A loop tryptophan stood out in the site studied here, on a DUF596 domain-containing protein from Pseudomonadota. It shared the surface with hydrophobic side chains and several aspartates. The starting design was a helical minibinder of 77 residues. All structures and effects on binding were computed, and none was measured.

Target: MGINDAFFRYLLEERLRLESNGLPTYQEGLGMNFIIRCNGNANEVMRLARDVLLKVNYQYDLYTKSKWDDVEAWKKIFPIQFINGFKKVKSRFDISGFFCRKREDDWTFDNWIFLMDPIDRSWFWWGATILDEDHFLFATKVLDDPFLSGTLRWLFIGCGAIEVVEEGDF

Starting binder: MSELDRLLRAIFEEALESARENIERYRASGGKDLEAVERVRRIYAVYGREMERTGQFEYVKKLGRLYREFMREVEAN

Structure prediction before any mutation:
Amino acid sequence: MGINDAFFRYLLEERLRLESNGLPTYQEGLGMNFIIRCNGNANEVMRLARDVLLKVNYQYDLYTKSKWDDVEAWKKIFPIQFINGFKKVKSRFDISGFFCRKREDDWTFDNWIFLMDPIDRSWFWWGATILDEDHFLFATKVLDDPFLSGTLRWLFIGCGAIEVVEEGDF
Amino acid sequence: MSELDRLLRAIFEEALESARENIERYRASGGKDLEAVERVRRIYAVYGREMERTGQFEYVKKLGRLYREFMREVEAN
């Protein structure tokens, strides 16, 4: 089994915090903070991201690989706004820009679900705080250092954020 | 499969092989070769990001799983 006791504990803690309408509590253990940049819609992005991630969290209880890989089933579960936040067809990679690219290509929804598989999960929702209509602070608990933040970034970008920046880089 | 895809896969296969070689160095040292641990950490940080950037998500999974299992091994020692 590729999932350990820490994973299950963090998953339960994420679920409880996503179900709660309370303020974020002090974070213990390994964590990272991000600034989620939005365009006047920070509250809606946060609300939608919480809804999406909670649905993902509940589906871990029912996990089988075949069910997880069933993308059409996921499209029935998630808000259409989240689905529509992803590119419908992956852009072809252009080798002429390979070494000069400064940012990743847009993701498809299929790619996001593919990497949210519980065996690959390395970060968990801890809390979020609205800073203004264009920004909110997001706190995460992580299993890896360093960790790959692609699924974290695309949770928020799929919900309508413009970009996701580590707090130390803001 | 295009020539670009073939080249990317070769690059990322080499990164995985390098990570595995360093894991074996660590094990052969009885857990004493901490430079091998740092090399695996750098491989994960650099190549994992490139795998995401280039859309090579099967390699993201392979390298991430290898890294996580290794770091658990390191922490247990």

Every swap was made in the binder, on the best design so far, called the template.

## Trial 1: position 4

Leucine 4, in helix 1 and without a stable target contact, was changed to phenylalanine. The swap was predicted to be deleterious. The ring found no partner either. Binder Ala45 gained contact with target Pro146 and binder Arg68 lost a hydrogen bond to the target Arg121 backbone, so any cost was probably indirect.

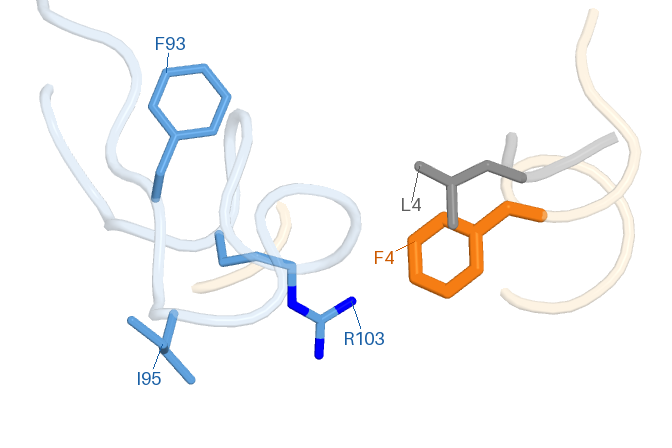
Leucine 4 (old side chain, gray) to phenylalanine (new, orange), with target Phe93, Ile95 and Arg103 (blue). The close-ups each come from a single predicted structure, whose polar contacts are dashed; the text goes by what most predictions agree on, which may be fewer bonds.

## Trial 2: position 52

Glutamate 52 in helix 2 became glutamine. It had lain against target Trp107 and Leu148, hydrogen-bonded to the Gly150 backbone and formed a salt bridge with Arg153. The modelled interaction got much weaker, and the binder could not be placed reliably. Since glutamine is similar in size but neutral, the charge probably mattered.

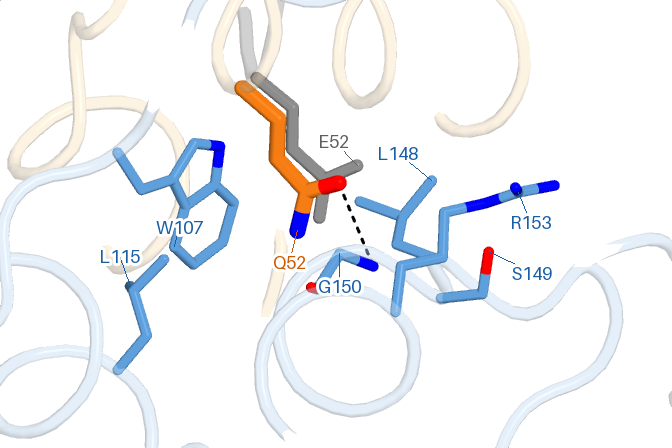
Glutamate 52 to glutamine, with target Trp107, Leu148, Gly150 and Arg153.

## Trial 3: positions 57 and 58

Helix 3 received two swaps, phenylalanine 57 to leucine and glutamate 58 to aspartate. Both old residues had touched target Phe114, and the ring also met Trp107, Asn111 and Leu115. The pair was predicted to be damaging. Leu57 retained only Asn111 and Leu115, while Asp58 just grazed Phe114. Shorter side chains probably covered this patch less well, though their effects were not separated.

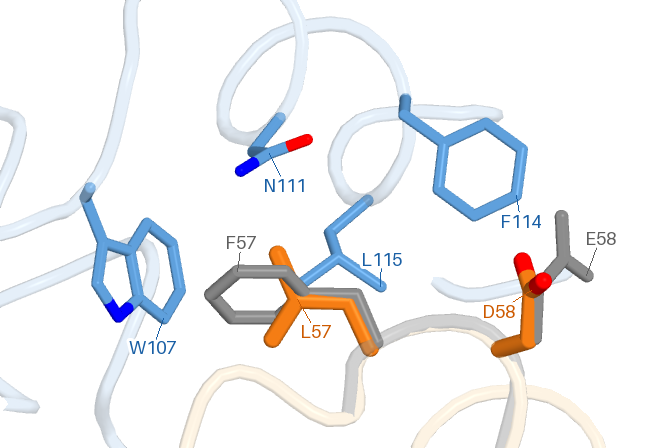
Phenylalanine 57 to leucine and glutamate 58 to aspartate, with target Trp107, Asn111, Phe114 and Leu115.

## Trial 4: position 45

Alanine 45 in helix 2, which brushed target Pro146, was changed to glycine. This was predicted to be beneficial and was carried forward. Gly45 lightly touched target Pro146 and Leu148. Binder Tyr44 gained a hydrogen bond to target Asp144, and binder Arg68 settled against that aspartate while losing bonds to the target's Ile119 and Arg121 backbone. Removing the methyl group may have let the helix sit closer.

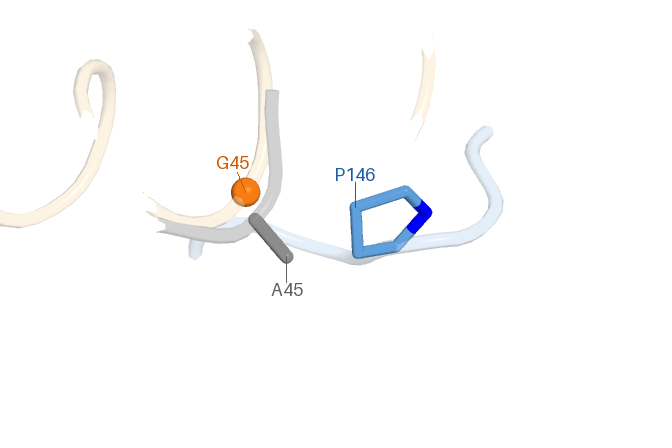
Alanine 45 to glycine, with target Pro146.

## Trial 5: position 54

Threonine 54 in helix 2 had no persistent target partner and was changed to isoleucine. The prediction was neutral, so threonine stayed. Ile54 reached target Phe98, but this hydrophobic contact apparently added little.

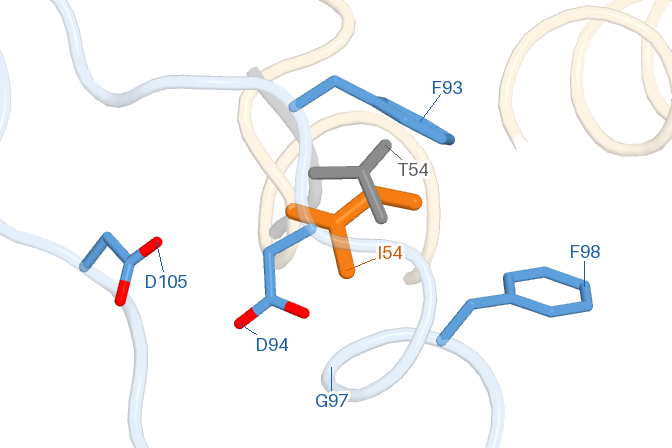
Threonine 54 to isoleucine, with target Phe93, Asp94 and Phe98.

## Trial 6: position 53

Arginine 53 to glutamate reversed a helix 2 charge that had skimmed target Arg101, Glu104 and Asp105. The modelled interaction got stronger, and this design became the template. Glu53 formed a salt bridge with target Arg103, while binder Leu4 lost a contact it had acquired with target Phe93. Removing a positive charge near the target's arginines may have helped.

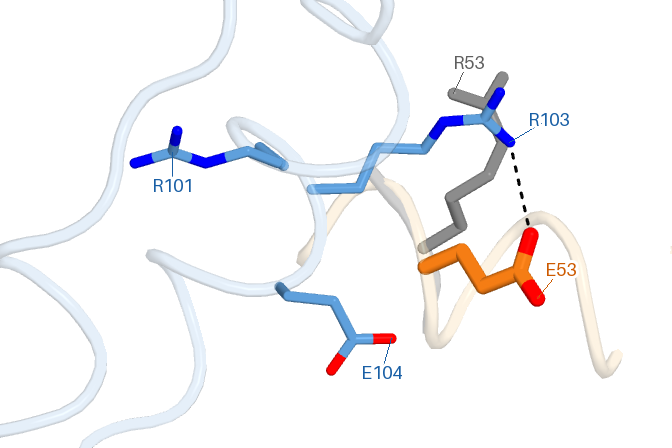
Arginine 53 to glutamate, with target Arg101, Arg103 and Glu104.

## Trial 7: positions 44 and 67

Tyrosine 44 to tryptophan (helix 2) was combined with tyrosine 67 to phenylalanine (helix 3). Tyr44 had hydrogen-bonded to target Asp144 and touched Pro146 and Leu148, while Tyr67 had bonded to the target Asp145 backbone. The combination was predicted to be advantageous, and both swaps were kept. Trp44 still covered target Pro146 and Leu148, but now hydrogen-bonded to the proline's backbone. Phe67 rested against target Asp144. An indole offers both a broad face and a hydrogen-bond donor, which may suit this loop, but neither swap was tested alone.

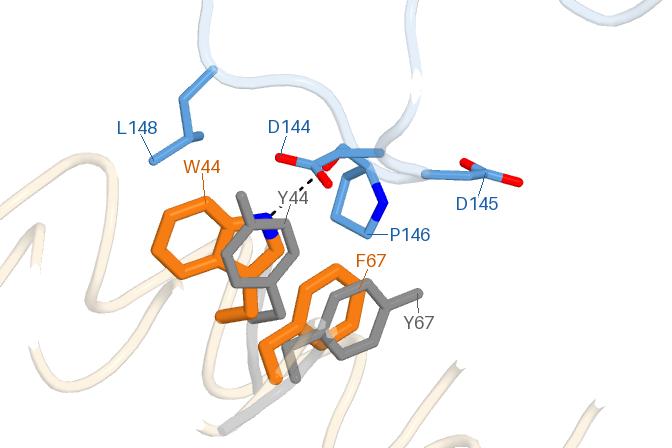
Tyrosine 44 to tryptophan and tyrosine 67 to phenylalanine, with target Asp144, Asp145, Pro146 and Leu148.

## Trial 8: position 48

Glycine 48 in helix 2, in faint contact with target Leu148, became alanine. The swap was predicted to be strongly deleterious. Ala48 pressed against that leucine and the binder shifted. Binder Arg41 lost its hydrogen bond to the target Asp145 backbone, and binder Trp44 met target Asp144 in place of Phe67. There was probably no room for even a methyl group.

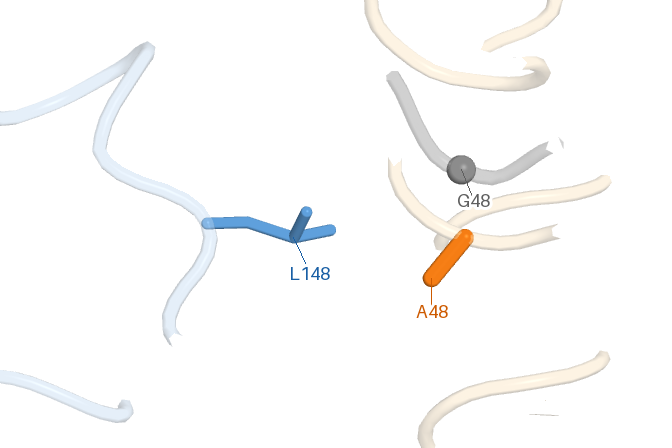
Glycine 48 to alanine, with target Leu148.

## Trial 9: position 7

Leucine 7 in helix 1, which now rested against target Ile95, was changed to methionine. This was predicted to be tolerated, and the template was unchanged. Met7 did not hold the contact, suggesting that it contributed little.

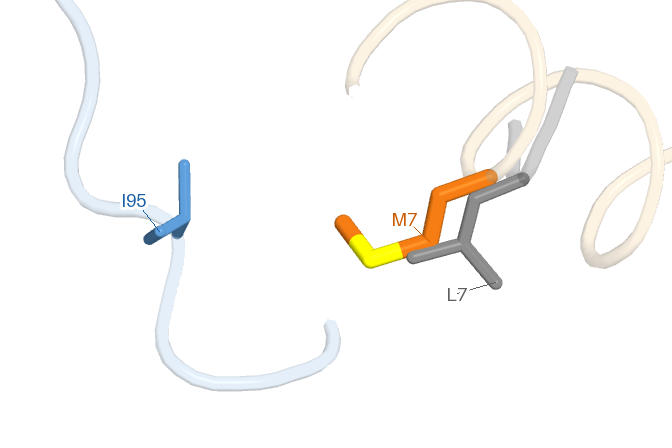
Leucine 7 to methionine, with target Ile95.

## Trial 10: position 4

Leucine 4, by then touching target Phe93 and Ile95, was changed to arginine. The predicted effect was neutral, and leucine stayed. Arg4 engaged neither residue, so these hydrophobic contacts appeared dispensable.

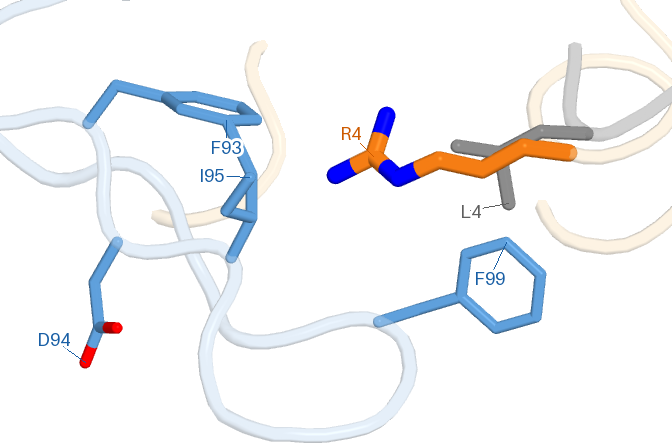
Leucine 4 to arginine, with target Phe93, Asp94 and Ile95.

## Trial 11: position 11

Isoleucine 11 to leucine altered a helix 1 residue with no lasting target contact. The modelled interaction stayed about the same, and the swap was not kept. Leu11 also lacked a partner, as would be expected outside the interface.

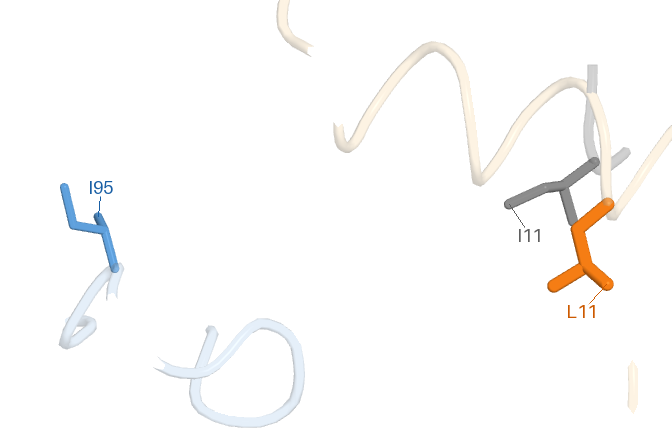
Isoleucine 11 to leucine, with target Ile95.

## Trial 12: position 61

Lysine 61 in helix 3 became asparagine. Although close to the positive target Lys65, it had lain along target Phe114 and Leu115, hydrogen-bonded to the Phe114 backbone and formed a salt bridge with Asp120. The swap was predicted to be severely damaging. Asn61 only grazed target Phe114 and Asp120. Losing both length and charge probably outweighed any relief from repulsion.

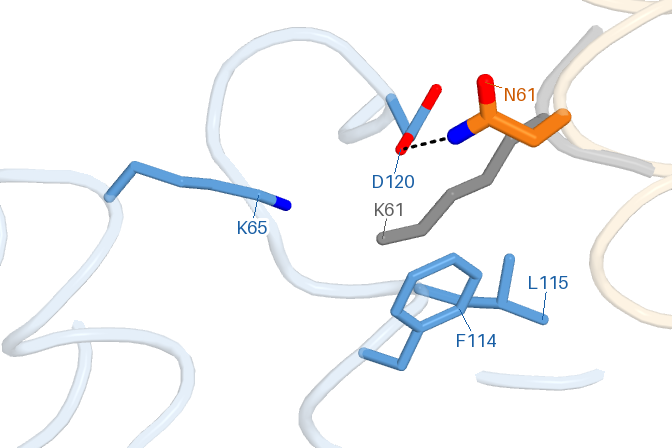
Lysine 61 to asparagine, with target Lys65, Phe114, Leu115 and Asp120.

## Trial 13: position 7

Leucine 7, the neighbor of target Ile95, was shortened to valine. The swap was predicted to be neutral and was not adopted. Like methionine, valine gave up the contact at no evident cost.

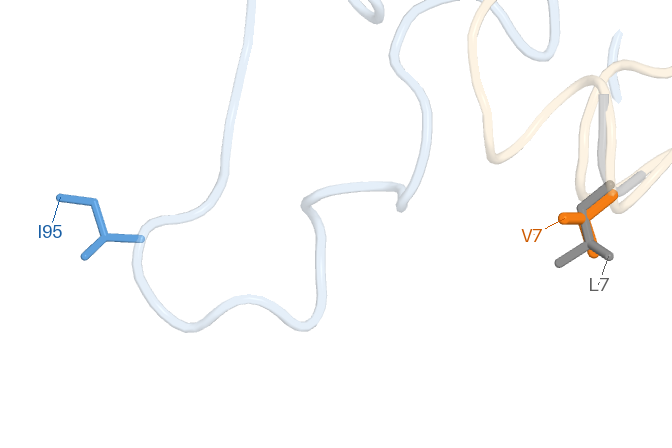
Leucine 7 to valine, with target Ile95.

## Trial 14: positions 8 and 67

Leucine 8 to tyrosine (helix 1) accompanied phenylalanine 67 to arginine. Leu8 had no regular target partner, whereas Phe67 lay against target Asp144. The modelled interaction got weaker. Tyr8 brushed target Arg101, and Arg67 formed a salt bridge with target Asp144 and a hydrogen bond to the Asp145 backbone. Binder Arg68 stopped resting against Asp144 and bonded to the target Ile119 backbone. The adjacent arginines may have competed, but either swap could have been responsible.

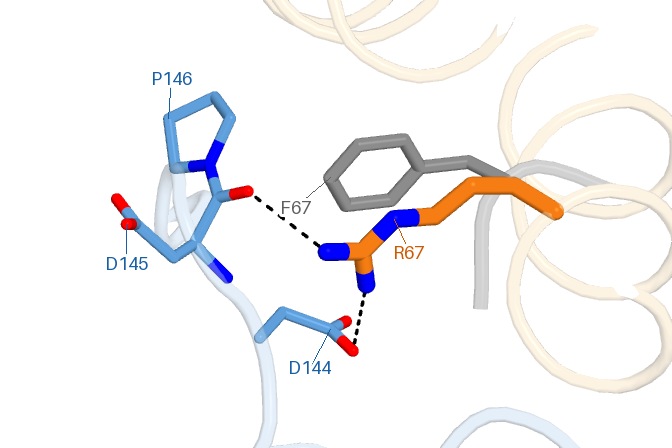
Phenylalanine 67 to arginine, with target Asp144, Asp145 and Pro146.

## Trial 15: position 4

Leucine 4 to alanine trimmed the side chain touching target Phe93 and Ile95. It was predicted to be tolerated, leaving the template in place. Both contacts vanished, while binder Arg49 reached target Leu148. Position 4 again seemed peripheral, and the earlier phenylalanine penalty remained unexplained.

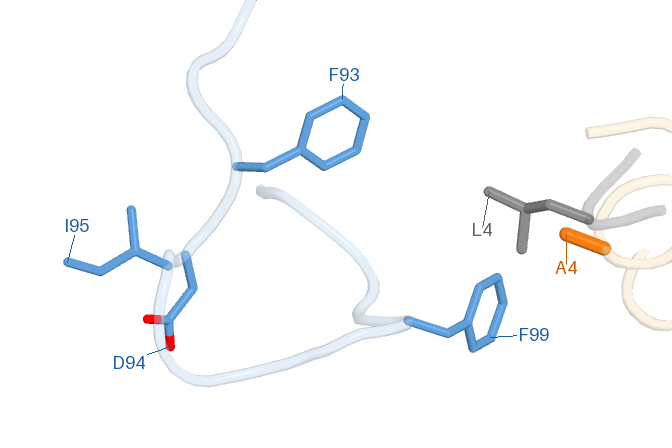
Leucine 4 to alanine, with target Phe93, Asp94 and Ile95.

## Trial 16: positions 57 and 72

Phenylalanine 57 to leucine was paired with arginine 72 to glutamate, both in helix 3. Phe57 had touched target Trp107, Asn111 and Leu115, while Arg72 skimmed target Gly2. The pair was predicted to be highly deleterious. Leu57 exchanged Trp107 for Phe114, and Glu72 lightly touched target Gly2 and Asn4. Both designs with Leu57 lost its tryptophan contact, suggesting a need for the ring, although the charge reversal may have contributed.

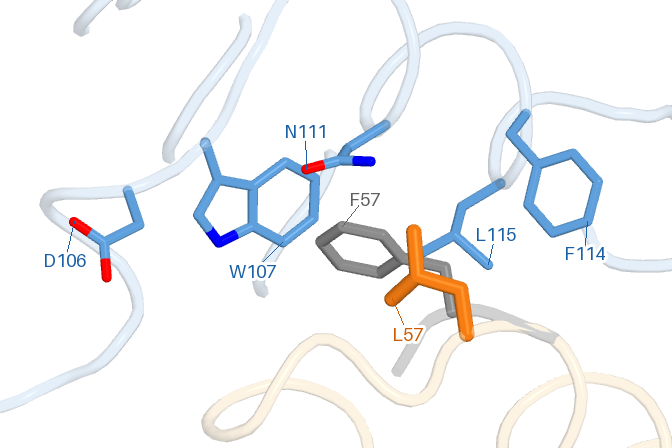
Phenylalanine 57 to leucine, with target Trp107, Asn111, Phe114 and Leu115.

## Trial 17: position 53

Glutamate 53, by then only brushing target Arg101 and Asp105, became glutamine. The modelled interaction was essentially unchanged, so glutamate stayed. Gln53 grazed target Arg103. The earlier gain therefore probably owed more to removing arginine than to the salt bridge.

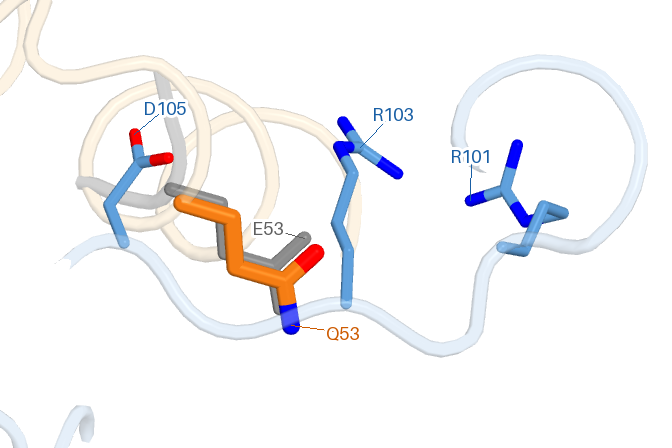
Glutamate 53 to glutamine, with target Arg101, Arg103 and Asp105.

## What the predictions favored

The best design came from trial 7 and carried Trp44, Gly45, Glu53 and Phe67. Its interface was modelled with confidence, and its predicted binding was much stronger than that of the starting design.

Final binder: MSELDRLLRAIFEEALESARENIERYRASGGKDLEAVERVRRIWGVYGREMEETGQFEYVKKLGRLFREFMREVEAN

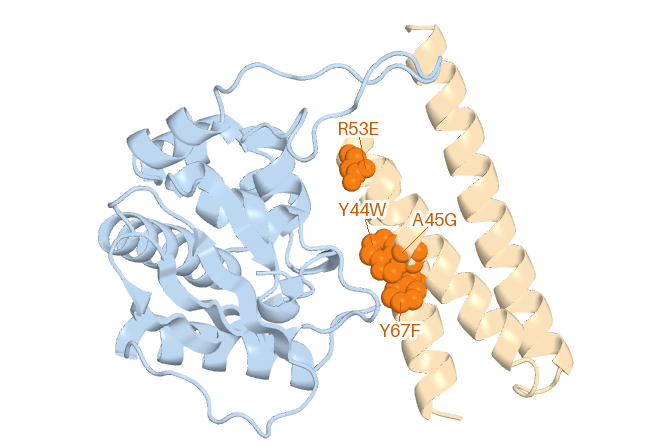
The final complex, with the target pale blue, the binder pale orange and side chains differing from the start as orange spheres.

The predictions favored an interface carried by binder helices 2 and 3. Glu52, beside target Trp107 and Leu148, appeared to need its charge, although the final model did not retain its salt bridge. Position 61 favored a long, positive side chain reaching past target Phe114 to Asp120. Binder Arg65 and Arg68 paired with target Asp120 and Asp144, and binder Arg41 bonded to the target Asp145 backbone, but none of these arginines was varied.

Along the target loop from Asp144 to Leu148, the predictions favored glycines at binder positions 45 and 48. Paired swaps also supported Trp44 and Phe67 against that loop, and Phe57 against target Trp107. Helix 1 tolerated most swaps, apart from large aromatics at position 4 and possibly 8. The main features to avoid were added bulk at 48, a neutral amide at 52, a short, uncharged side chain at 61, arginine at 53 and probably leucine at 57.